Biochemist: What surface of the target does the binder cover?

Structural biologist: The target is a polyketide cyclase from Mesorhizobium, possibly just one domain of it. The binder, a 73-residue minibinder, lays its second helix against a largely hydrophobic surface of strands and nearby aromatic residues, and pairs its second strand with one of the target's. All structures and outcomes here come from a prediction model, and real binding may differ.

Biochemist: The target sequence is: MEIRETPTAEAGMLIRRPVGEVFEAIVDPVITTKFWFTHGSGRLDSGKQVRWKWRMYDVSTAVDVSEIVKDRKIVMQWSDPPTTVVWTFTEMPGKATFIEVRNFGFAGSGDEQVKEAVGSTGGLTVGLIGDRHPKGLHSSS

The starting binder is: QKSKKEIREMAEKRLKELLKKFEEADDDDEIELIGLSIMANAITESQLLGRPVVDPLSASKGNVSIRIRTVSN

Predicted structure:
């Protein structure tokens, strides 16, 4: 099986909060530990290194922050060998923010990436219909 | 000892638990926080295992829509 040279893990979501609040949720470990890693050594800051720990997995990583553009973008490297993570924050109408993250630059050739990918379970898609959306009449549940 | 397979299974179980909480959540703040957690845990899975693969996921509720994927070819 052949795949592209450099697969990228991507995720994104819309949040009904101002961009500064969403940005701080990623930068400030007081907030971030409510939903992600369990310990952080400090705020993300340009040209600085912090440490993140996931107690549940008994693992940790150094995180090197290469760039911060306030309320807009965070570029960091993490893990060993390192990959690059880019967070972007886009202001949306109605005091909302679209947050997006990409993780890429995994070491090795396409062949190595294929070997690592073979262990994946099949794709999982979970479709949820917005239950408070005024779109159509749902009967229920 | 804790293997990559074991860590993957733990991360998959955590993601499934978060999806259940997402489905059960009634409060917009809770929905958004769980959404961030789902997003972050999917990226963490790829990183803890040293590879770019995440299982594709789409979920939406209220004003929150989450999409997670690995882009290959």
């Amino acid at each position: 099986m052949e795949i592209r040279e450099t697969p990228t893990a991507e995720a994104g979501m819309l949040i009904r909060r101002p961009v500064g609040e969403v940005f701080e949720a990623i930068v400030d470990p007081v907030i971030t530990t409510k939903f992600w890693f369990t310990h952080g050594s400090g705020r993300l800051d340009s040209g600085k290194q912090v440490r993140w720990k996931w107690r549940m997995y008994d693992v940790s990583t150094a995180v090197d922050v290469s760039e911060i553009v306030k309320d807009r973008k965070i570029v960091m490297q993490w893990s060993d060998p390192p990959t690059t993570v880019v967070w972007t924050f886009t202001e949306m109408p109605g005091k909302a923010t679209f947050i997006e993250v990409r993780n890429f630059g995994f070491a090795g050739s396409g062949d190595e990436q294929v070997k690592e990918a073979v262990g994946s379970t099949g794709g999982l898609t979970v479709g949820l219909i917005g239950d408070r959306h005024p779109k159509g009449l749902h009967s229920s549940s | 000892q804790k293997s990559k397979k074991e860590i993957r299974e733990m991360a998959e179980k955590r993601l499934k638990e978060l999806l259940k909480k997402f489905e059960e959540a009634d409060d917009d703040d809770e929905i958004e926080l769980i959404g961030l957690s789902i997003m972050a845990n999917a990226i963490t899975e790829s990183q803890l295992l040293g590879r770019p693969v995440v299982d594709p996921l789409s979920a939406s509720k209220g004003n929150v829509s989450i999409r997670i994927r690995t882009v290959s070819n």

What happens to this binder with p.Val54Ala, p.Ser58Met and p.Lys61Leu?

Structural biologist: Val54, in a loop, rests on target Ala9, Ser58 has no lasting contact, and Lys61 grazes target Asp131. The design is predicted to bind more weakly. Ala54 only brushes Ala117 and the other two find no partner, so lost packing on Ala9 may be the cost.

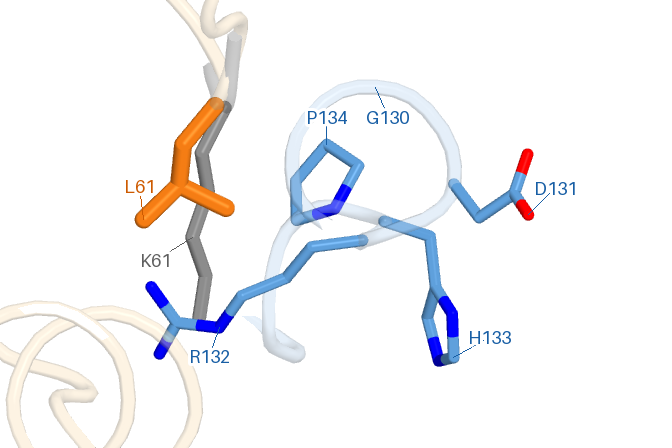
The p.Lys61Leu replacement, old side chain gray and new orange, with target Asp131, Arg132 and His133 in blue. Only one of the repeated predictions is pictured each time, with dashes for its possible hydrogen bonds; the text counts only contacts that most of the models share.

Biochemist: What about p.Phe22Ile, p.Ala40Ile and p.Gln47Trp?

Structural biologist: Phe22, in the first helix, touches target Leu128. In the second, Ala40 sits against Trp36, and Gln47 hydrogen-bonds to Trp78, Ser79, Thr83 and Asn103. This combination is computed to be strongly unfavorable. Ile22 keeps its partner, Ile40 presses on Phe35, Trp36 and Trp87, and Trp47 trades hydrogen bonds for packing. The binder shifts, suggesting too much bulk.

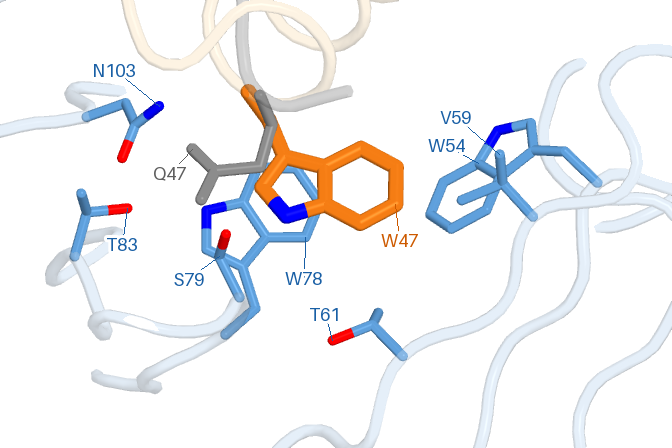
The p.Gln47Trp replacement among target Trp54, Thr61, Trp78 and Ser79.

Biochemist: And p.Leu33Gln, p.Ala40Arg and p.Ala59Ser?

Structural biologist: Leu33 lies on target Phe35, Ala40 on Trp36, and Ala59 just reaches Leu128. The design is far less likely to bind, by the model, which cannot place it reliably. Polar side chains probably suit this aromatic patch poorly, especially a long, charged arginine.

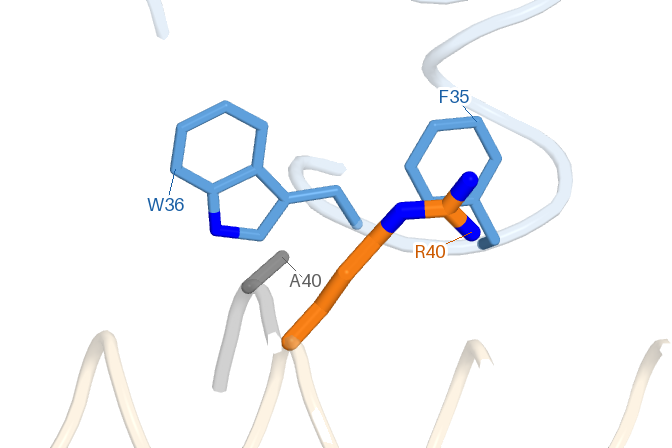
The p.Ala40Arg replacement, laid onto the earlier pose, beside target Phe35 and Trp36.

Biochemist: How do p.Arg14Trp and p.Ala40Gln fare?

Structural biologist: Arg14 skims target Met56 and Tyr57, while Ala40 nestles against Trp36. Expect a weaker binder. Trp14 finds no partner, and although Gln40 hydrogen-bonds to Phe35's backbone and to Trp36, the binder moves and its Met39 leaves target Met13. Position 40 may simply lack room.

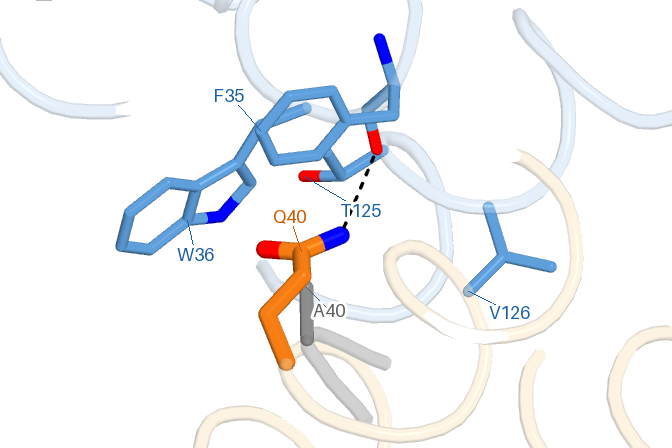
The p.Ala40Gln replacement near target Phe35 and Trp36, with the old binder laid onto the new pose.

Biochemist: What follows from p.Ile43Ser, p.Gly50Val and p.Arg51His?

Structural biologist: Ile43 fills a pocket of target Ala9, Ala11, Trp78, Val101 and Asn103. In the following loop, Gly50 grazes Phe106 and Arg51 touches Glu116. These replacements are predicted to destabilize the complex severely, and no dependable pose emerges. Serine would leave that greasy pocket underfilled, though the loop changes could contribute.

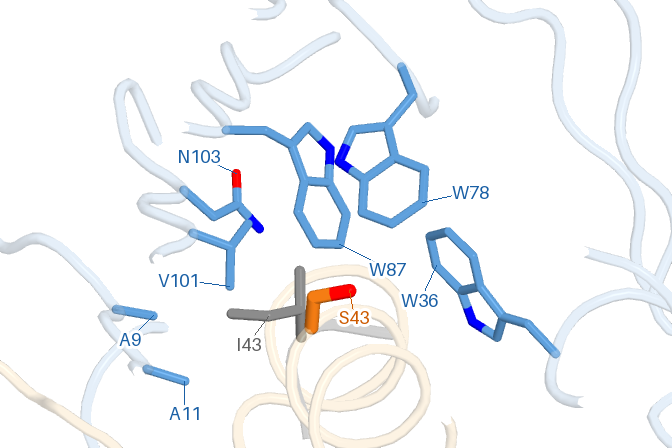
The p.Ile43Ser replacement amid target Ala9, Ala11, Trp78 and Val101.

Biochemist: Suppose the replacements are p.Ile43Lys and p.Leu57Glu?

Structural biologist: Ile43 occupies that pocket, and Leu57, in the first strand, leans on target Val126. Predicted binding is much weaker. Neither new residue holds a contact, and the displaced binder loses its hydrogen bonds from Ser46 to Asn103 and Gln47 to Trp78. Both sites probably resist burying a charge.

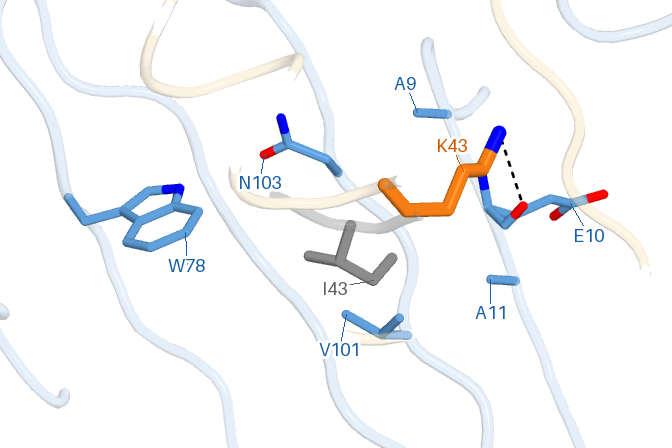
The p.Ile43Lys replacement with target Ala9, Trp78, Val101 and Asn103.

Biochemist: What of p.Gln47Leu, p.Pro56Val and p.Lys61Arg?

Structural biologist: Gln47 has its hydrogen bonds around target Trp78, while Pro56 and Lys61 merely brush Leu124 and Asp131. The design is about as likely to bind as before, by the model. Leu47 settles against Trp54, Trp78 and Ser79, Val56 grazes Val126, and Arg61 has no partner. Hydrophobic packing can apparently stand in for the glutamine's hydrogen bonds.

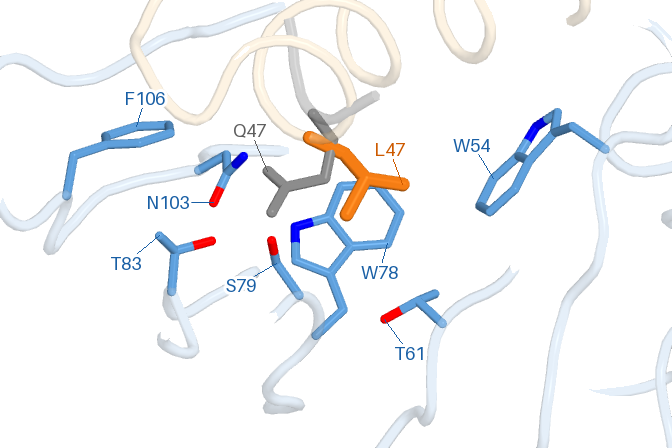
The p.Gln47Leu replacement beside target Trp54, Trp78 and Ser79.

Biochemist: And p.Ala11Leu, p.Leu19Asp and p.Ser37His?

Structural biologist: From the first helix, Ala11 and Leu19 lightly touch target Tyr57 and Val126. Ser37 hydrogen-bonds to Phe35's backbone. The set is computed to be very unfavorable. Leu11 gains packing on Tyr57, but Asp19 touches nothing steadily, His37 lacks the hydrogen bond, and binder Leu33 slips off Phe35. The loosened grip on Phe35 or the new charge could be responsible.

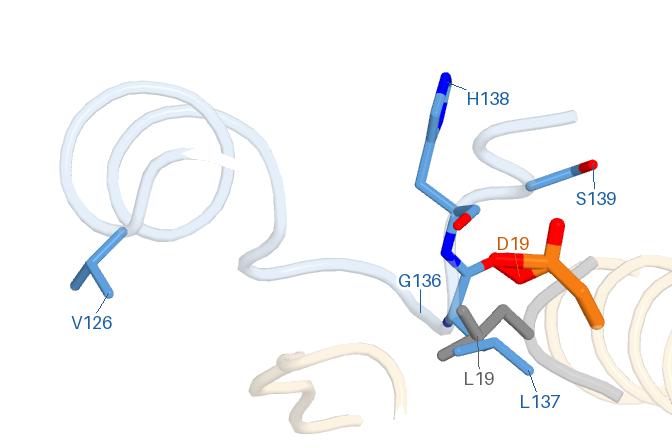
The p.Leu19Asp replacement with target Val126, Leu137 and His138.

Biochemist: What do p.Arg8Thr and p.Met39Lys do?

Structural biologist: Arg8 has no stable partner, whereas Met39 is buried among target Ala11, Gly12, Met13, Trp87, Ile99 and Val101. A far weaker binder is expected, with no trustworthy pose. Lysine has methionine's reach but puts a charge in a nonpolar cavity, making it the likelier cause.

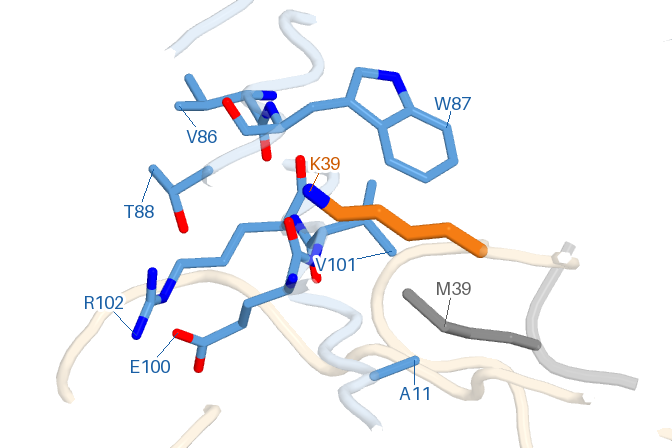
The p.Met39Lys replacement, laid onto the earlier pose, among target Ala11, Trp87 and Val101.

Biochemist: How about p.Lys61His and p.Ser72Met?

Structural biologist: Lys61 skims target Asp131, and Ser72, ending the second strand, skims Pro7. Predicted binding is essentially unchanged. His61 has no partner, Met72 rests on Pro7, and binder Asn73 forms a backbone hydrogen bond with target Thr6. These peripheral gains seem too small to register.

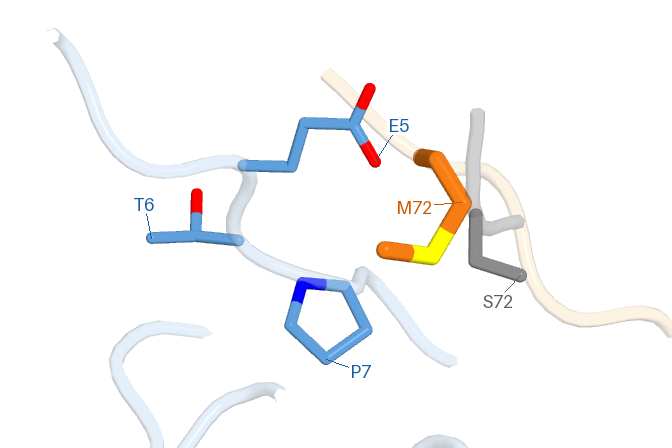
The p.Ser72Met replacement by target Glu5, Thr6 and Pro7, with the old binder laid onto the new pose.

Biochemist: What comes of p.Gly35Ile, p.Pro56Val and p.Asn73Glu?

Structural biologist: The originals only graze target Met13, Leu124 and Ile3, respectively. Their replacement is predicted to destabilize the complex. Ile35 meets Met13, while Val56 and Glu73 make glancing contacts. The binder shifts, and its Pro52 leaves Pro7 and Phe106. Since Val56 appeared in a neutral design, added bulk at 35 is a plausible cause.

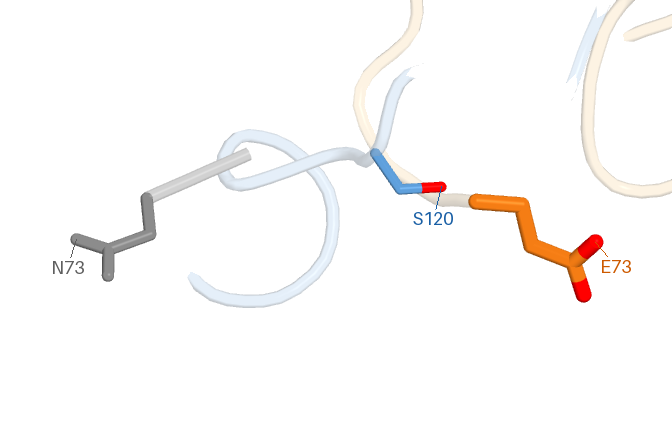
The p.Asn73Glu replacement and target Ser120, with the old binder laid onto the new pose.

Biochemist: And with p.Ala11Met, p.Ile43Phe and p.Gln47Tyr?

Structural biologist: Ala11 is just within reach of target Tyr57, Ile43 fills its pocket, and Gln47 bonds around Trp78. The change is computed to be neutral. Met11 lies on Tyr57, Phe43 extends to Val85, and Tyr47 hydrogen-bonds to Thr61, but binder Met39 loses Val101 as the pose adjusts. The rings seem to fit, with gains and losses balancing.

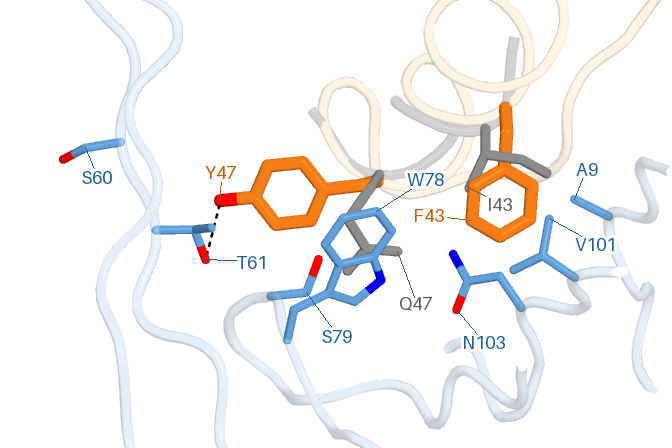
The p.Ile43Phe and p.Gln47Tyr replacements near target Thr61, Trp78 and Val101, with the old binder laid onto the new pose.

Biochemist: What about p.Ile43Met and p.Ile66Leu?

Structural biologist: Ile43 sits between target Ala9, Trp78 and Val101, and Ile66, on the second strand, hardly reaches Gly12 and Met13. This design is predicted to bind more tightly and becomes the best design so far. Met43 keeps most pocket contacts, Leu66 rests on Met13, and binder Asn41 hydrogen-bonds to Phe35's backbone. Flexible methionine and reshaped packing at 66 may seat the binder better, though their shares cannot be separated.

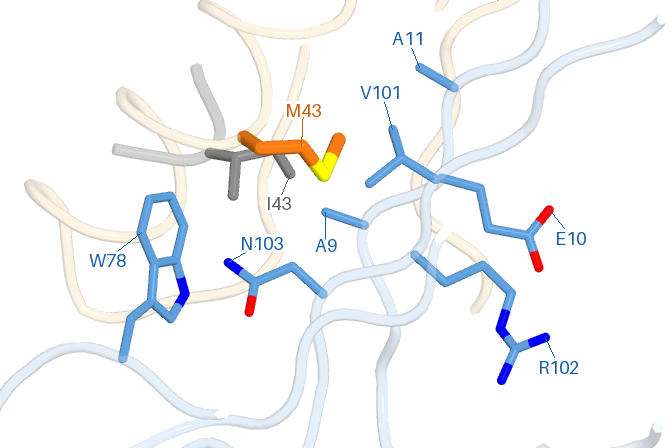
The p.Ile43Met replacement among target Ala9, Glu10, Trp78, Val101 and Asn103.

Biochemist: Carrying those forward, what do p.Ser46Pro, p.Ser65Gly and p.Arg67His do?

Structural biologist: Ser46 hydrogen-bonds to target Asn103, while Ser65 and Arg67 pair through their backbones with Leu14 and Gly12. By the model, binding is much less likely than for the best design so far. The strand pairing survives, but Pro46 has no partner and binder Met43 loses Trp78. Proline probably distorts the helix, and glycine may loosen the strand.

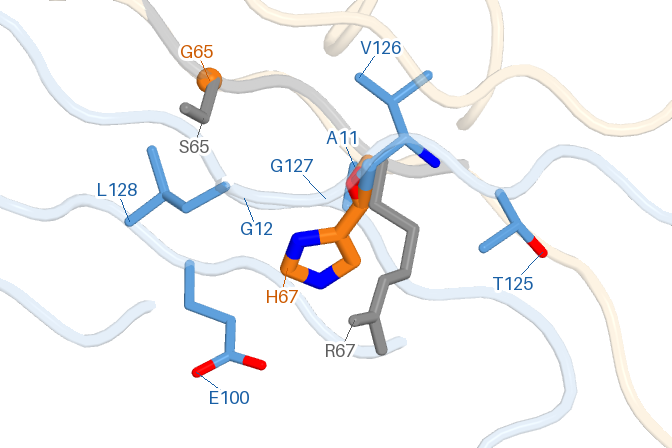
The p.Arg67His and p.Ser65Gly replacements with target Ala11 and Gly12, the old binder laid onto the new pose.

Biochemist: And p.Thr44Tyr, p.Pro52Ser and p.Ser65Lys?

Structural biologist: Thr44 hydrogen-bonds to target Trp36 and touches Trp54, Pro52 lies along Pro7 to Ala9 and Phe106, and Ser65 pairs with Leu14. The result is expected to be a weaker binder. Ser52 adds hydrogen bonds and Lys65 keeps the pairing, but Tyr44 gives up the Trp36 bond to sit among Trp54, Tyr57 and Trp78. Its ring may crowd binder Met43, which loses Trp78.

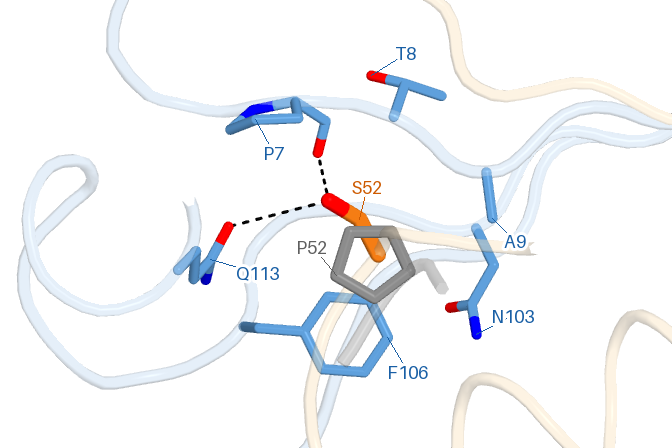
The p.Pro52Ser replacement near target Pro7, Ala9, Phe106 and Gln113, with the old binder laid onto the new pose.

Biochemist: How do p.Gln1Met, p.Ser46Val and p.Arg67Ser turn out?

Structural biologist: Gln1 has no regular partner, Ser46 bonds to target Asn103, and Arg67 pairs with Gly12. Together the replacements are computed to be favorable, giving a new best design so far. Met1 reaches Val59, Val46 fits against Ala9 and Phe106, and Ser67 preserves the backbone pairing. The added nonpolar contact may outweigh the lost hydrogen bond.

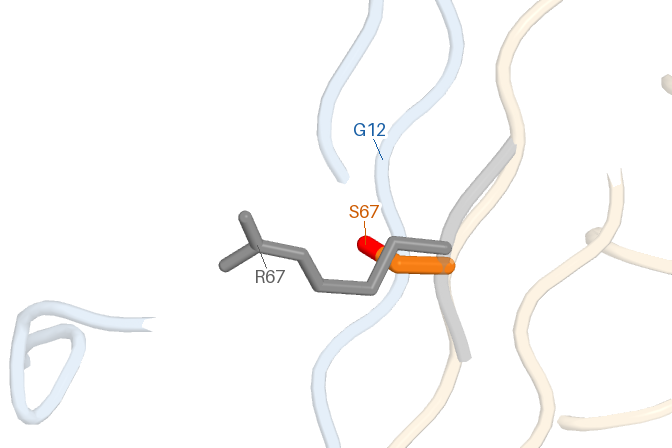
The p.Arg67Ser replacement opposite target Gly12, with the old binder laid onto the new pose.

Biochemist: On that background, what about p.Ala40Gly, p.Gln47Lys and p.Ser72Leu?

Structural biologist: Ala40 now touches target Phe35 and Trp36, Gln47 bonds to Ser79, Thr83 and Asn103, and Ser72 contacts Glu5. These replacements are predicted to stabilize the complex and are kept. Gly40 retains the backbone bond to Trp36, Lys47 lies along Trp78 and hydrogen-bonds to Thr61, and Leu72 covers Pro7. Glycine may ease a tight spot, since every design with a larger residue there fared worse, but none isolates it.

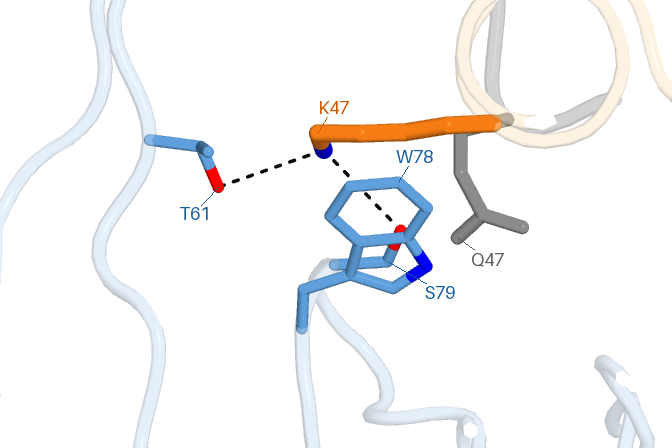
The p.Gln47Lys replacement with target Thr61, Trp78 and Ser79, the old binder laid onto the new pose.

Biochemist: Which design is best overall?

Structural biologist: That one, which carries p.Gln1Met, p.Ala40Gly, p.Ile43Met, p.Ser46Val, p.Gln47Lys, p.Ile66Leu, p.Arg67Ser and p.Ser72Leu. It is predicted to bind far more tightly than the starting binder, with a confidently modelled interface.

Its sequence is: MKSKKEIREMAEKRLKELLKKFEEADDDDEIELIGLSIMGNAMTEVKLLGRPVVDPLSASKGNVSLSIRTVLN

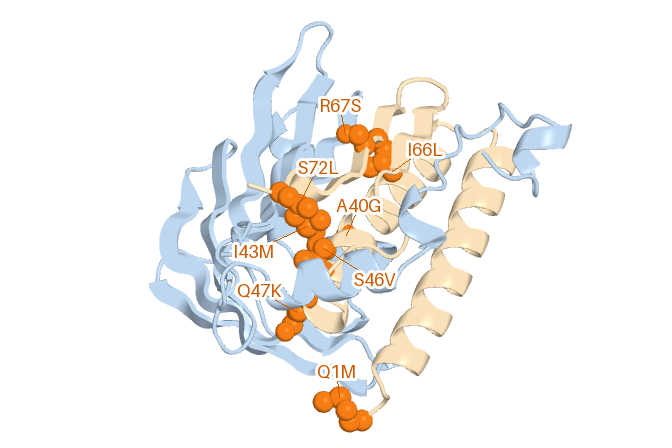
The final complex, target pale blue and binder pale orange, with side chains that differ from the start as orange spheres.

Biochemist: So what does this target want from a binder?

Structural biologist: The predictions favor a snug, mostly nonpolar second helix, although grouped replacements make each preference an inference. That means methionines at binder 39 and 43 against target Val101 and its neighbors, leucines at 33 and 36 on Phe35, and valine at 46 by Ala9 and Phe106. Position 40 seems to need glycine or alanine, with small hydrogen-bonding Ser37 and Thr44 nearby. Position 47 is more tolerant, with lysine in the best design.

They also favor keeping the salt bridges from binder Asp29 and Glu32 to target Arg17, and the second strand's backbone pairing from target Thr6 to Leu14, with leucines at 66 and 72 on Met13 and Pro7. They disfavor charge at 39 or 43, a small polar residue at 43, bulk at 40 or 44, and proline within the helix.